A tyrosine on a helix, with a cysteine one turn along and a leucine a turn beyond that, marks the site studied here. The target is the insertion element IS150 protein InsJ-like helix-turn-helix domain-containing protein from Campylobacterales, and the binder is a nanobody. All structures and binding outcomes are computed predictions, based on how a model rates the interface, and none is measured.

Target sequence: MGKIKRLEIDETTSVVIREIIKEDHRYRVRKRANAILYKSQEYSVKEIANLLEVRADTVYEWICKYELEGVESFYDKQGRGRKSILKDSDADRIREQVINSPSVPVANAKVREKLKIFVHDNTLKNYLKKTQIELHKSKESTT

Starting nanobody: QVQLQESGGGLVQAGGSLRLSCAASGNSSDTDVIGWYRQAPGKEREFVAAIDRGGITAYADSVKGRFTISRDNAKNTVYLQMNSLKPEDTAVYYCASSQSRYWGQGTQVTVSS

Predicted structure:
Amino acid sequence: MGKIKRLEIDETTSVVIREIIKEDHRYRVRKRANAILYKSQEYSVKEIANLLEVRADTVYEWICKYELEGVESFYDKQGRGRKSILKDSDADRIREQVINSPSVPVANAKVREKLKIFVHDNTLKNYLKKTQIELHKSKESTT
Amino acid sequence: QVQLQESGGGLVQAGGSLRLSCAASGNSSDTDVIGWYRQAPGKEREFVAAIDRGGITAYADSVKGRFTISRDNAKNTVYLQMNSLKPEDTAVYYCASSQSRYWGQGTQVTVSS
């Protein structure tokens, strides 16, 4: 009951978060990503708040939003306008990179690697459905 | 797969109150975080409040002191009590779960002056 609850993050997501911390030019985005990484490393919310110089309730908000949204939670409202990172105009580029992928996680890895676009698997999944982009062998729904 | 069912929206005068409900069903072992988002016309969806299984809460600054999130783990239901409502609270409210890919229709809350 009194144990520190850490956030569990798989290795693929940890790589994405570390790349955001290293490469994103926006300080607020890097700060939120750092909060999540620290939480996965068993830091308490108080420790994270002190390290990042924010209120503890702000850290709680970031953690909850991350659990609900994944890495998309790191971006601001105007960043969400730009964080329509998967724009309709990108459909052809994304289709070309992901058409041979057997699954959404594999497709997302290609999107990160080739297009430098960092989104949660569910965000990519919803985008592919919205734009009618089919993954490798995705039309075998009758089997 | 977790299914979420929202209810409780409606029309209310400024200063009034409304209580939203989000019932979660499906995967039973892990609805660790359930939360509310809202989207007003012409605006981006924004975070409102969330609660984890242990009862730890988080709120957006714009709703602190007016909104209270709670959960009944026996019913697997999360409530958002919205008091002192303002016209700025007018939006479609969406429930979300940490395990959900929910793209539901939400519930409309309209606050008239």
């Amino acid at each position: 009951m009194g144990k520190i609850k850490r956030l569990e993050i798989d290795e693929t997501t940890s790589v994405v978060i570390r790349e955001i911390i290293k490469e994103d030019h926006r300080y607020r985005v890097r700060k939120r990503a750092n909060a999540i990484l620290y939480k996965s490393q068993e830091y308490s919310v108080k420790e994270i708040a002190n390290l990042l110089e924010v209120r503890a309730d702000t850290v709680y908000e970031w953690i909850c939003k991350y659990e609900l949204e994944g890495v998309e939670s790191f971006y601001d409202k105007q960043g969400r306008g730009r964080k329509s990172i998967l724009k309709d105009s990108d459909a052809d580029r994304i289709r070309e990179q992901v058409i041979n992928s057997p699954s959404v996680p594999v497709a997302n890895a290609k999107v990160r690697e080739k297009l430098k676009i960092f989104v949660h698997d569910n965000t990519l999944k919803n985008y592919l459905k919205k734009t009618q982009i089919e993954l490798h062998k995705s039309k075998e729904s009758t089997t | 797969q977790v299914q979420l069912q929202e209810s409780g929206g409606g029309l209310v005068q400024a200063g009034g109150s409304l209580r939203l409900s989000c019932a979660a069903s499906g995967n039973s072992s892990d609805t660790d975080v359930i939360g509310w988002y809202r989207q007003a016309p012409g605006k981006e969806r924004e975070f409102v409040a969330a609660i984890d299984r242990g009862g730890i809460t988080a709120y957006a600054d714009s709703v602190k002191g007016r909104f209270t999130i709670s959960r009944d783990n026996a019913k697997n239901t999360v409530y958002l009590q919205m008091n002192s409502l303002k016209p700025e609270d007018t939006a479609v409210y969406y429930c979300a779960s940490s395990q959900s890919r929910y793209w539901g229709q939400g519930t409309q809350v309209t606050v008239s002056s």

Numbering is sequential along each chain. Initially, the binder's CDR2 rests against target Tyr60, Glu61 and Cys64, while binder Val33 and Tyr37 meet target Leu68. This design is the current lead until a variant outperforms it.

## Variant 1: positions 55 and 56

Tryptophan in place of both Gly55 and Ile56, in CDR2, is predicted to improve binding. Gly55 has no stable contact, whereas Trp55 lies against target Asp57 and Tyr60. Ile56 reaches only target Tyr60, while Trp56 also covers Glu61, Cys64 and Lys65.

The binder shifts, giving up some contacts, but its Asp52 now hydrogen-bonds to target Tyr60 and its Asp32 forms a salt bridge with target Lys5. The broad indole rings probably help by covering more of the helix, though neither can be credited alone. Both are carried forward.

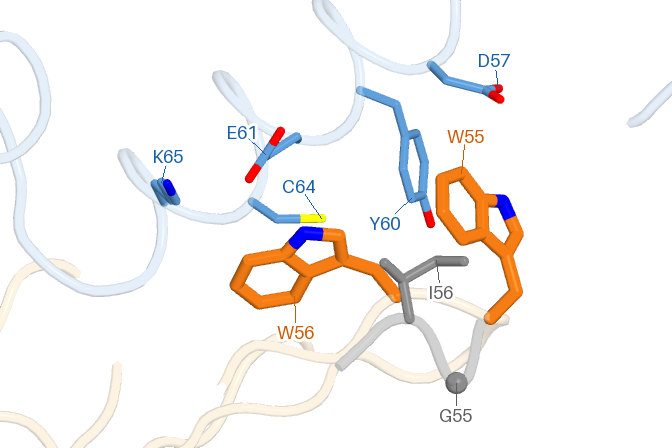
Tryptophan in place of Gly55 and Ile56, with old side chains gray and overlaid on the new pose, new ones orange, and target Asp57, Tyr60, Glu61, Cys64 and Lys65 blue. Dashes in these pictures mark polar contacts in a single prediction; the description keeps to bonds found in a majority of the models.

## Variant 2: positions 56, 96 and 100

Glutamate in place of Trp56, with glycine in place of Ala96 and asparagine in place of Ser100 in CDR3, is computed to be strongly unfavorable. In a shifted pose, Glu56 touches and hydrogen-bonds to target Tyr60 but leaves Glu61, Cys64 and Lys65. Both CDR3 positions keep their contacts, so lost coverage and added negative charge near an acidic helix are the likelier causes.

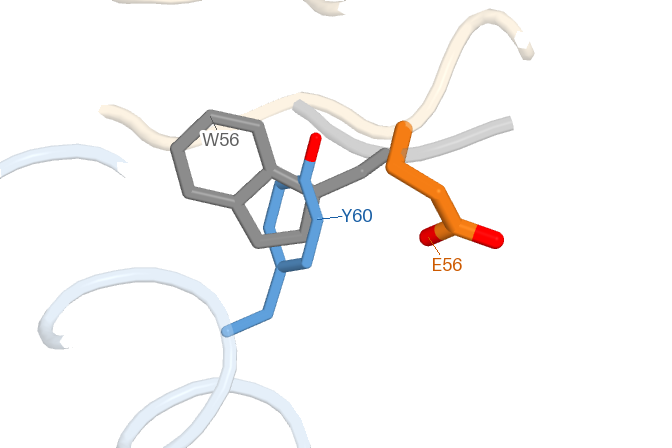
Glutamate in place of Trp56, beside target Tyr60.

## Variant 3: positions 29, 97 and 99

With asparagine in place of Ser29 in CDR1, and threonine in place of Ser97 and valine in place of Gln99 in CDR3, the modelled interface deteriorates sharply. The variant cannot be placed reliably. In the current lead, both serines only graze the target, but Gln99 pairs its backbone with those of target Glu67 and Leu68. Beta-branched side chains might distort that pairing.

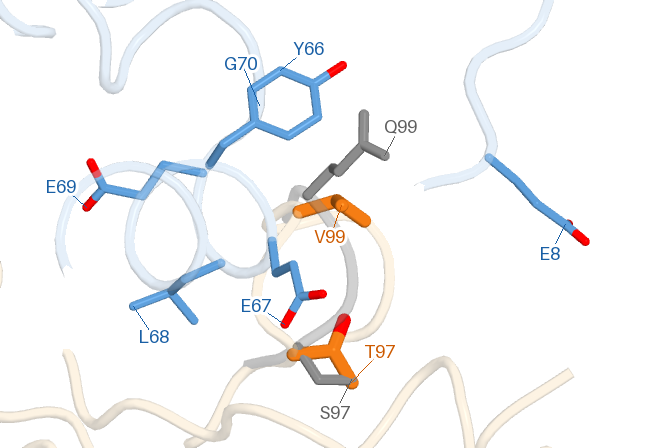
The Val99 and Thr97 substitutions on the earlier pose, near target Tyr66 through Gly70.

## Variant 4: positions 56 and 100

Asparagine in place of Trp56 and alanine in place of Ser100 are predicted to impair binding. Ala100 retains the backbone hydrogen bond to target Leu68, but Asn56 reaches only target Tyr60. The binder moves, and its Asp32 loses the salt bridge to target Lys5. A small amide seems a poor replacement for the indole's broad face.

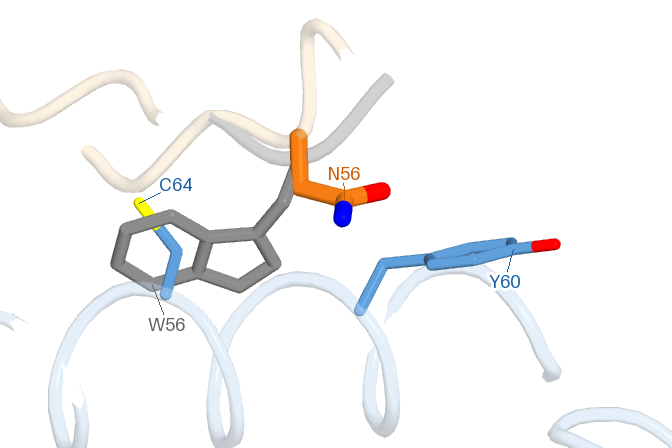
Asparagine in place of Trp56, with target Tyr60 and Cys64.

## Variant 5: positions 29 and 33

For glycine in place of Ser29 and threonine in place of Val33, both in CDR1, the predicted effect is strongly negative. No dependable pose emerges. Val33 normally nestles against target Cys64, Glu67 and Leu68, so threonine may put a hydroxyl where a methyl fits better. Glycine could also loosen the loop.

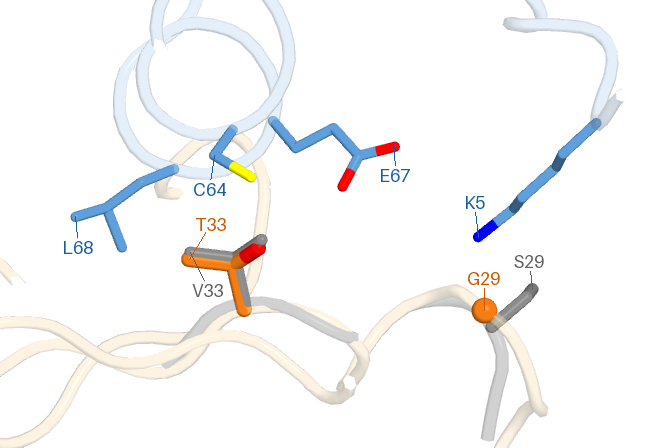
The Thr33 and Gly29 substitutions on the earlier pose, with target Lys5, Cys64, Glu67 and Leu68.

## Variant 6: positions 32 and 97

Asparagine in place of Asp32 in CDR1 and alanine in place of Ser97 in CDR3 are predicted to stabilize the complex. Asp32 pairs with target Lys5 but also sits near the negative charge of target Glu67. Neutral Asn32 gives up the salt bridge and instead touches and hydrogen-bonds to that glutamate.

Position 97 only brushes target Leu68 before and after, so replacing repulsion with a hydrogen bond is the more plausible explanation. Both substitutions join the current lead.

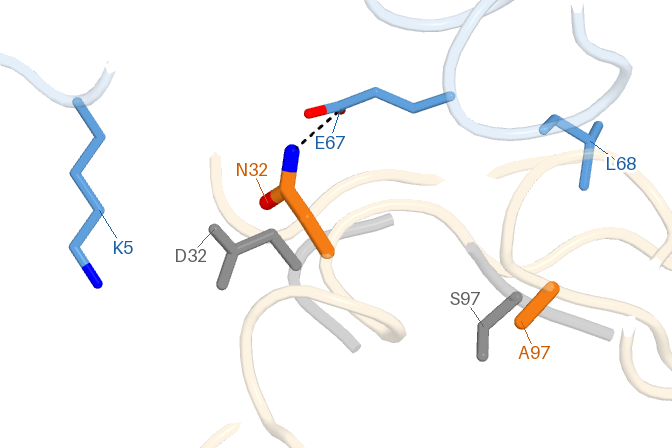
The Asn32 and Ala97 substitutions, with target Lys5, Glu67 and Leu68.

## Variant 7: positions 56 and 98

Tyrosine in place of Trp56 and threonine in place of Ser98 in CDR3 are computed to be highly unfavorable, leaving the binding mode uncertain. Tyrosine is aromatic but may cover too little of the helix. Alternatively, threonine may disturb the backbone hydrogen bond between Ser98 and target Glu67.

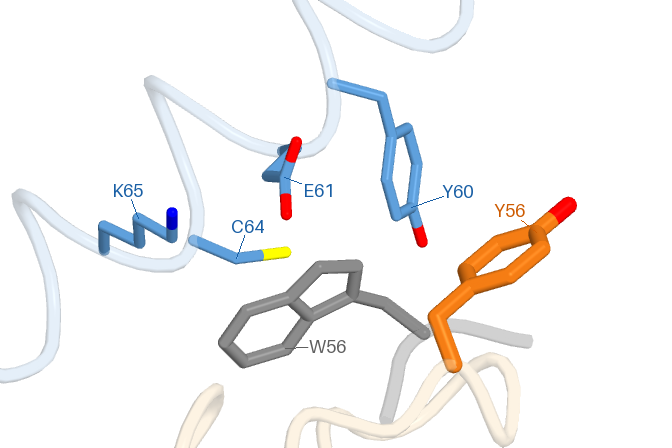
Tyrosine in place of Trp56 on the earlier pose, with target Tyr60, Glu61, Cys64 and Lys65.

## Variant 8: positions 52, 55 and 99

Isoleucine in place of Asp52, glycine in place of Trp55 and asparagine in place of Gln99 are predicted to impair binding severely. Without a trustworthy pose, only the old contacts offer clues. The CDR2 substitutions remove a hydrogen-bonding group and a ring that both engage target Tyr60, while the shorter Asn99 may fall short of target Tyr66 and Gly70.

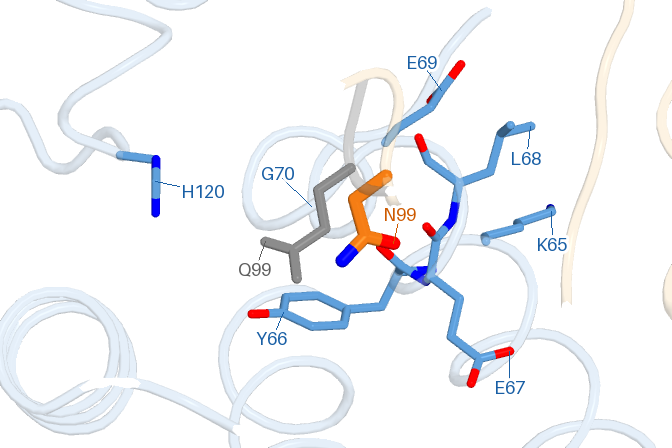
Asparagine in place of Gln99 on the earlier pose, near target Lys65 through Gly70.

## Variant 9: positions 30, 98 and 100

With glutamate in place of Asp30 in CDR1, and tyrosine in place of Ser98 and lysine in place of Ser100 in CDR3, the modelled interface improves. Lys100 keeps the backbone bond to target Leu68, and its long side chain now lies along target Glu69 and forms a salt bridge with Glu72.

Tyr98 simply preserves the backbone bond to target Glu67, and position 30 has no lasting contact in either form. Charge complementarity is therefore the likely gain, although the lysine is not tested alone. All three substitutions are carried forward.

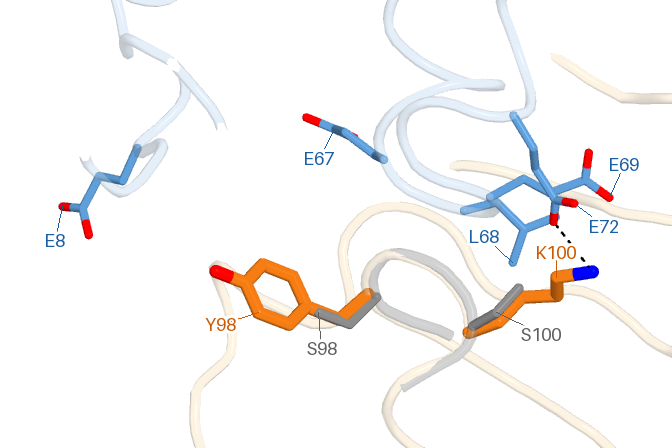
The Lys100 and Tyr98 substitutions, with target Glu67, Leu68, Glu69 and Glu72.

## Variant 10: positions 35 and 50

Lysine in place of Gly35 in CDR1 and valine in place of Ala50 in CDR2 are predicted to destabilize the complex greatly, and no clear docking results. Both original residues are small and lie at the edge of target Leu68. Larger ones may crowd that leucine, and the lysine may bury a charge.

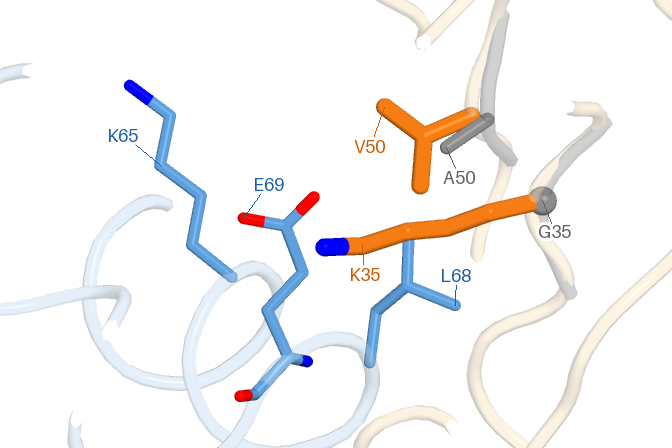
The Lys35 and Val50 substitutions on the earlier pose, with target Lys65, Leu68 and Glu69.

## Variant 11: positions 33, 55 and 99

Leucine in place of Val33, glycine in place of Trp55 and asparagine in place of Gln99 have a strongly negative predicted effect. The pose is unresolved, as in variant 8, which shares the last two substitutions. That pair may weaken contact around target Tyr60 and Tyr66, so little can be concluded about leucine itself.

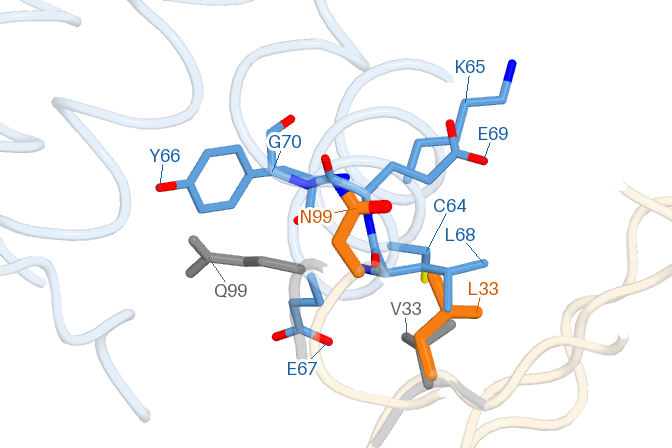
The Asn99 and Leu33 substitutions on the earlier pose, along target Cys64 through Gly70.

## Variant 12: positions 96 and 97

Proline in place of Ala96 and isoleucine in place of Ala97, at the base of CDR3, are computed to be unfavorable. Both positions lose their light touch on target Leu68, and binder Tyr37 also leaves it. Binder Gln99 gains other contacts but loses its backbone bond to target Glu67, suggesting that rigidity or bulk here reshapes the loop.

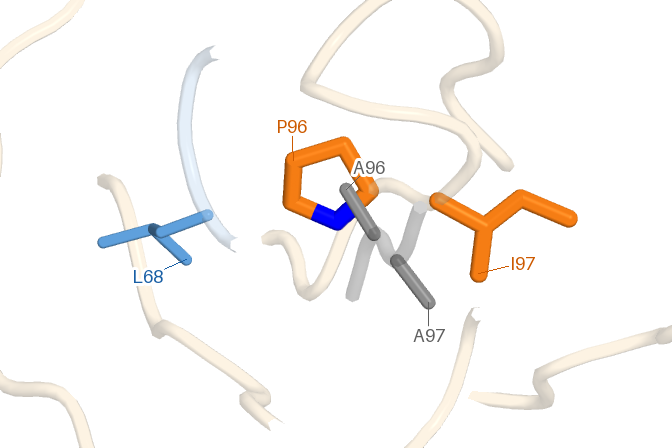
The Pro96 and Ile97 substitutions, with target Leu68.

## Variant 13: positions 59 and 96

Phenylalanine in place of Tyr59 in CDR2 and methionine in place of Ala96 in CDR3 are predicted to impair binding greatly, with no reliable placement. Tyr59 has no consistent target contact and Ala96 only skims target Leu68, so the contacts do not explain this result.

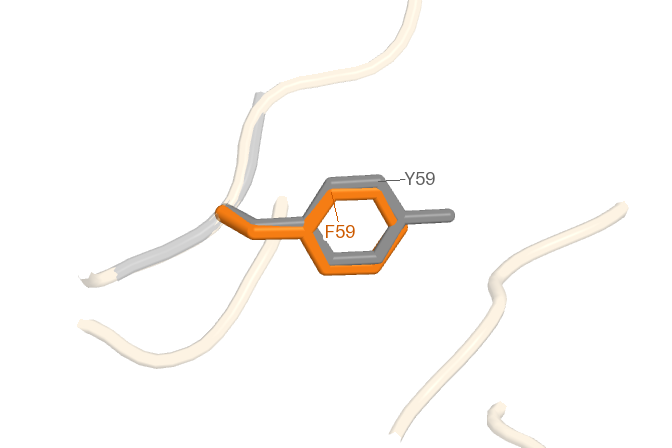
Phenylalanine in place of Tyr59 on the earlier pose, with no target residue close enough to draw.

## Variant 14: positions 33, 35 and 98

With isoleucine in place of Val33, alanine in place of Gly35 and aspartate in place of Tyr98, the modelled interface deteriorates severely. The CDR1 positions keep their contacts, but Asp98 loses the backbone bond to target Glu67, and binder Tyr37 disengages from target Leu68 and Glu69. Repulsion between the aspartate and this acidic stretch is a plausible cause.

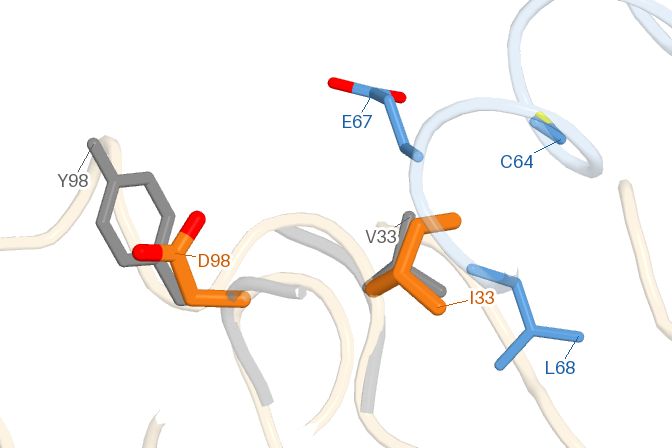
The Ile33 and Asp98 substitutions, with target Cys64, Glu67 and Leu68.

## Variant 15: positions 52, 54 and 56

Leucine in place of Asp52, asparagine in place of Gly54 and valine in place of Trp56 are computed to be very unfavorable. The arrangement of the complex is left in doubt. Leucine cannot reproduce the aspartate's hydrogen bond to target Tyr60, valine offers much less surface than tryptophan, and the CDR2 turn may depend on glycine's flexibility.

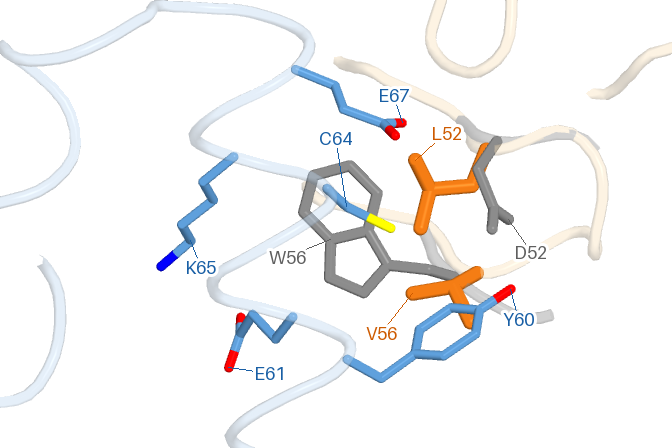
The Val56 and Leu52 substitutions on the earlier pose, with target Tyr60, Glu61, Cys64 and Lys65.

## Variant 16: positions 52, 59 and 99

Glutamine in place of Asp52, aspartate in place of Tyr59 and glycine in place of Gln99 are predicted to destabilize the complex strongly. No convincing pose is found. Glutamine may be too long for the hydrogen bond to target Tyr60, while glycine has no side chain to rest against target Tyr66 and Gly70.

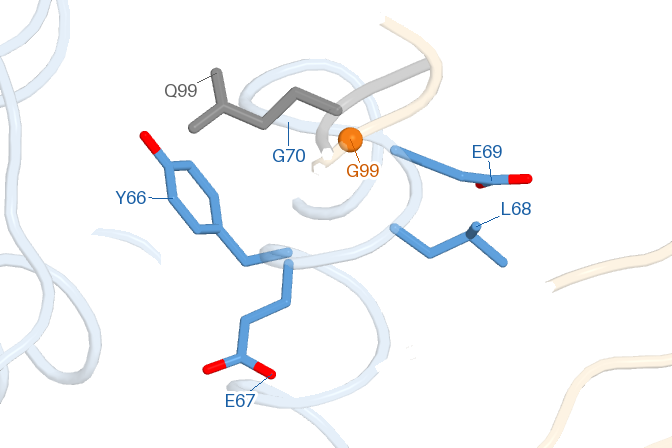
Glycine in place of Gln99 on the earlier pose, near target Tyr66 through Gly70.

## Variant 17: positions 35, 52 and 56

For proline in place of both Gly35 and Trp56, with glycine in place of Asp52, the predicted effect is severely negative, and the binder's position is uncertain. The variant removes side chains that meet target Tyr60 and Cys64, and the prolines may also strain the nanobody's backbone.

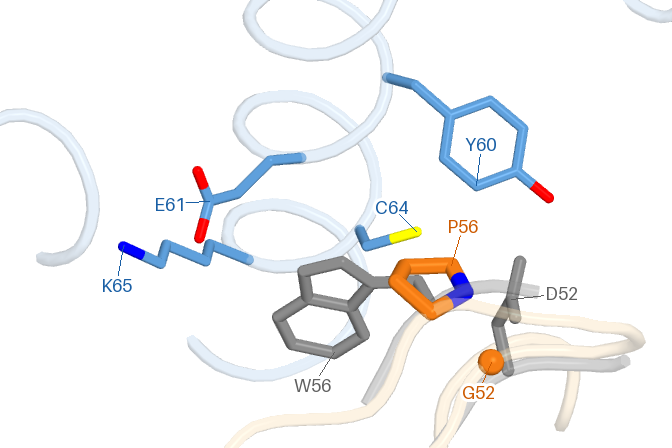
The Pro56 and Gly52 substitutions on the earlier pose, with target Tyr60, Glu61, Cys64 and Lys65.

## Variant 18: positions 56 and 99

Histidine in place of Trp56 and phenylalanine in place of Gln99 are predicted to impair binding sharply. Phe99 retains the glutamine's contacts and also leans on target Glu67, but His56 reaches only target Tyr60. The pose shifts, and binder Asp52 loses its hydrogen bond to that tyrosine. The smaller ring at position 56 seems the likelier cause.

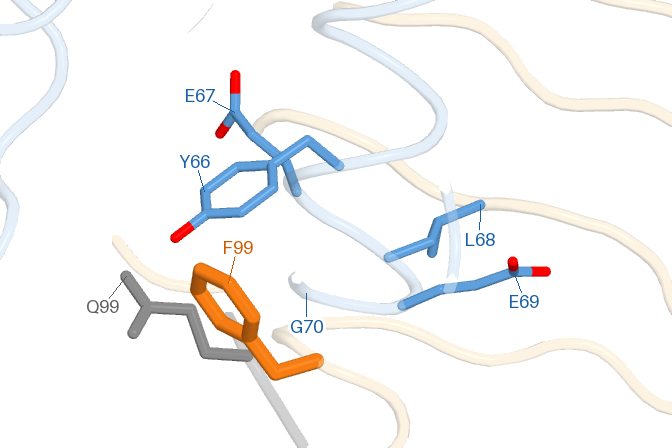
Phenylalanine in place of Gln99, with target Tyr66 through Gly70.

## The resulting design

Variant 9 is the best overall, with predicted binding far better than the starting nanobody's. It carries Trp55 and Trp56 from variant 1, Asn32 and Ala97 from variant 6, and its own Glu30, Tyr98 and Lys100.

Final sequence: QVQLQESGGGLVQAGGSLRLSCAASGNSSETNVIGWYRQAPGKEREFVAAIDRGWWTAYADSVKGRFTISRDNAKNTVYLQMNSLKPEDTAVYYCAAYQKRYWGQGTQVTVSS

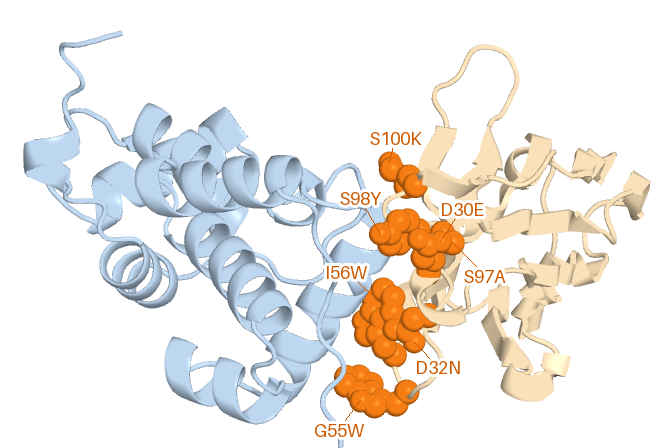
The whole final complex, with the target pale blue, the binder pale orange and side chains that differ from the start as orange spheres.

## What the target wants from a binder

The predictions favor broad aromatic coverage around target Tyr60 and Cys64, supplied by binder Trp55 and Trp56 and supported by a hydrogen bond from Asp52. Around target Leu68, they favor the binder's nonpolar Val33 and framework Tyr37, with small residues at positions 35, 50, 96 and 97. At the acidic end of the site, they favor a neutral hydrogen-bond donor at binder position 32 and a positive side chain at 100, facing target Glu67 and Glu72 respectively. Binder residues 98 to 100, with glutamine in the middle, pair with the backbone of target Glu67 and Leu68.

Because the substitutions come in groups, each preference is an inference. Taken together, the predictions argue against shrinking binder Trp56, stripping CDR2 of its contacts with target Tyr60, crowding target Leu68, disturbing the CDR3 backbone, or placing negative charge beside target Glu67.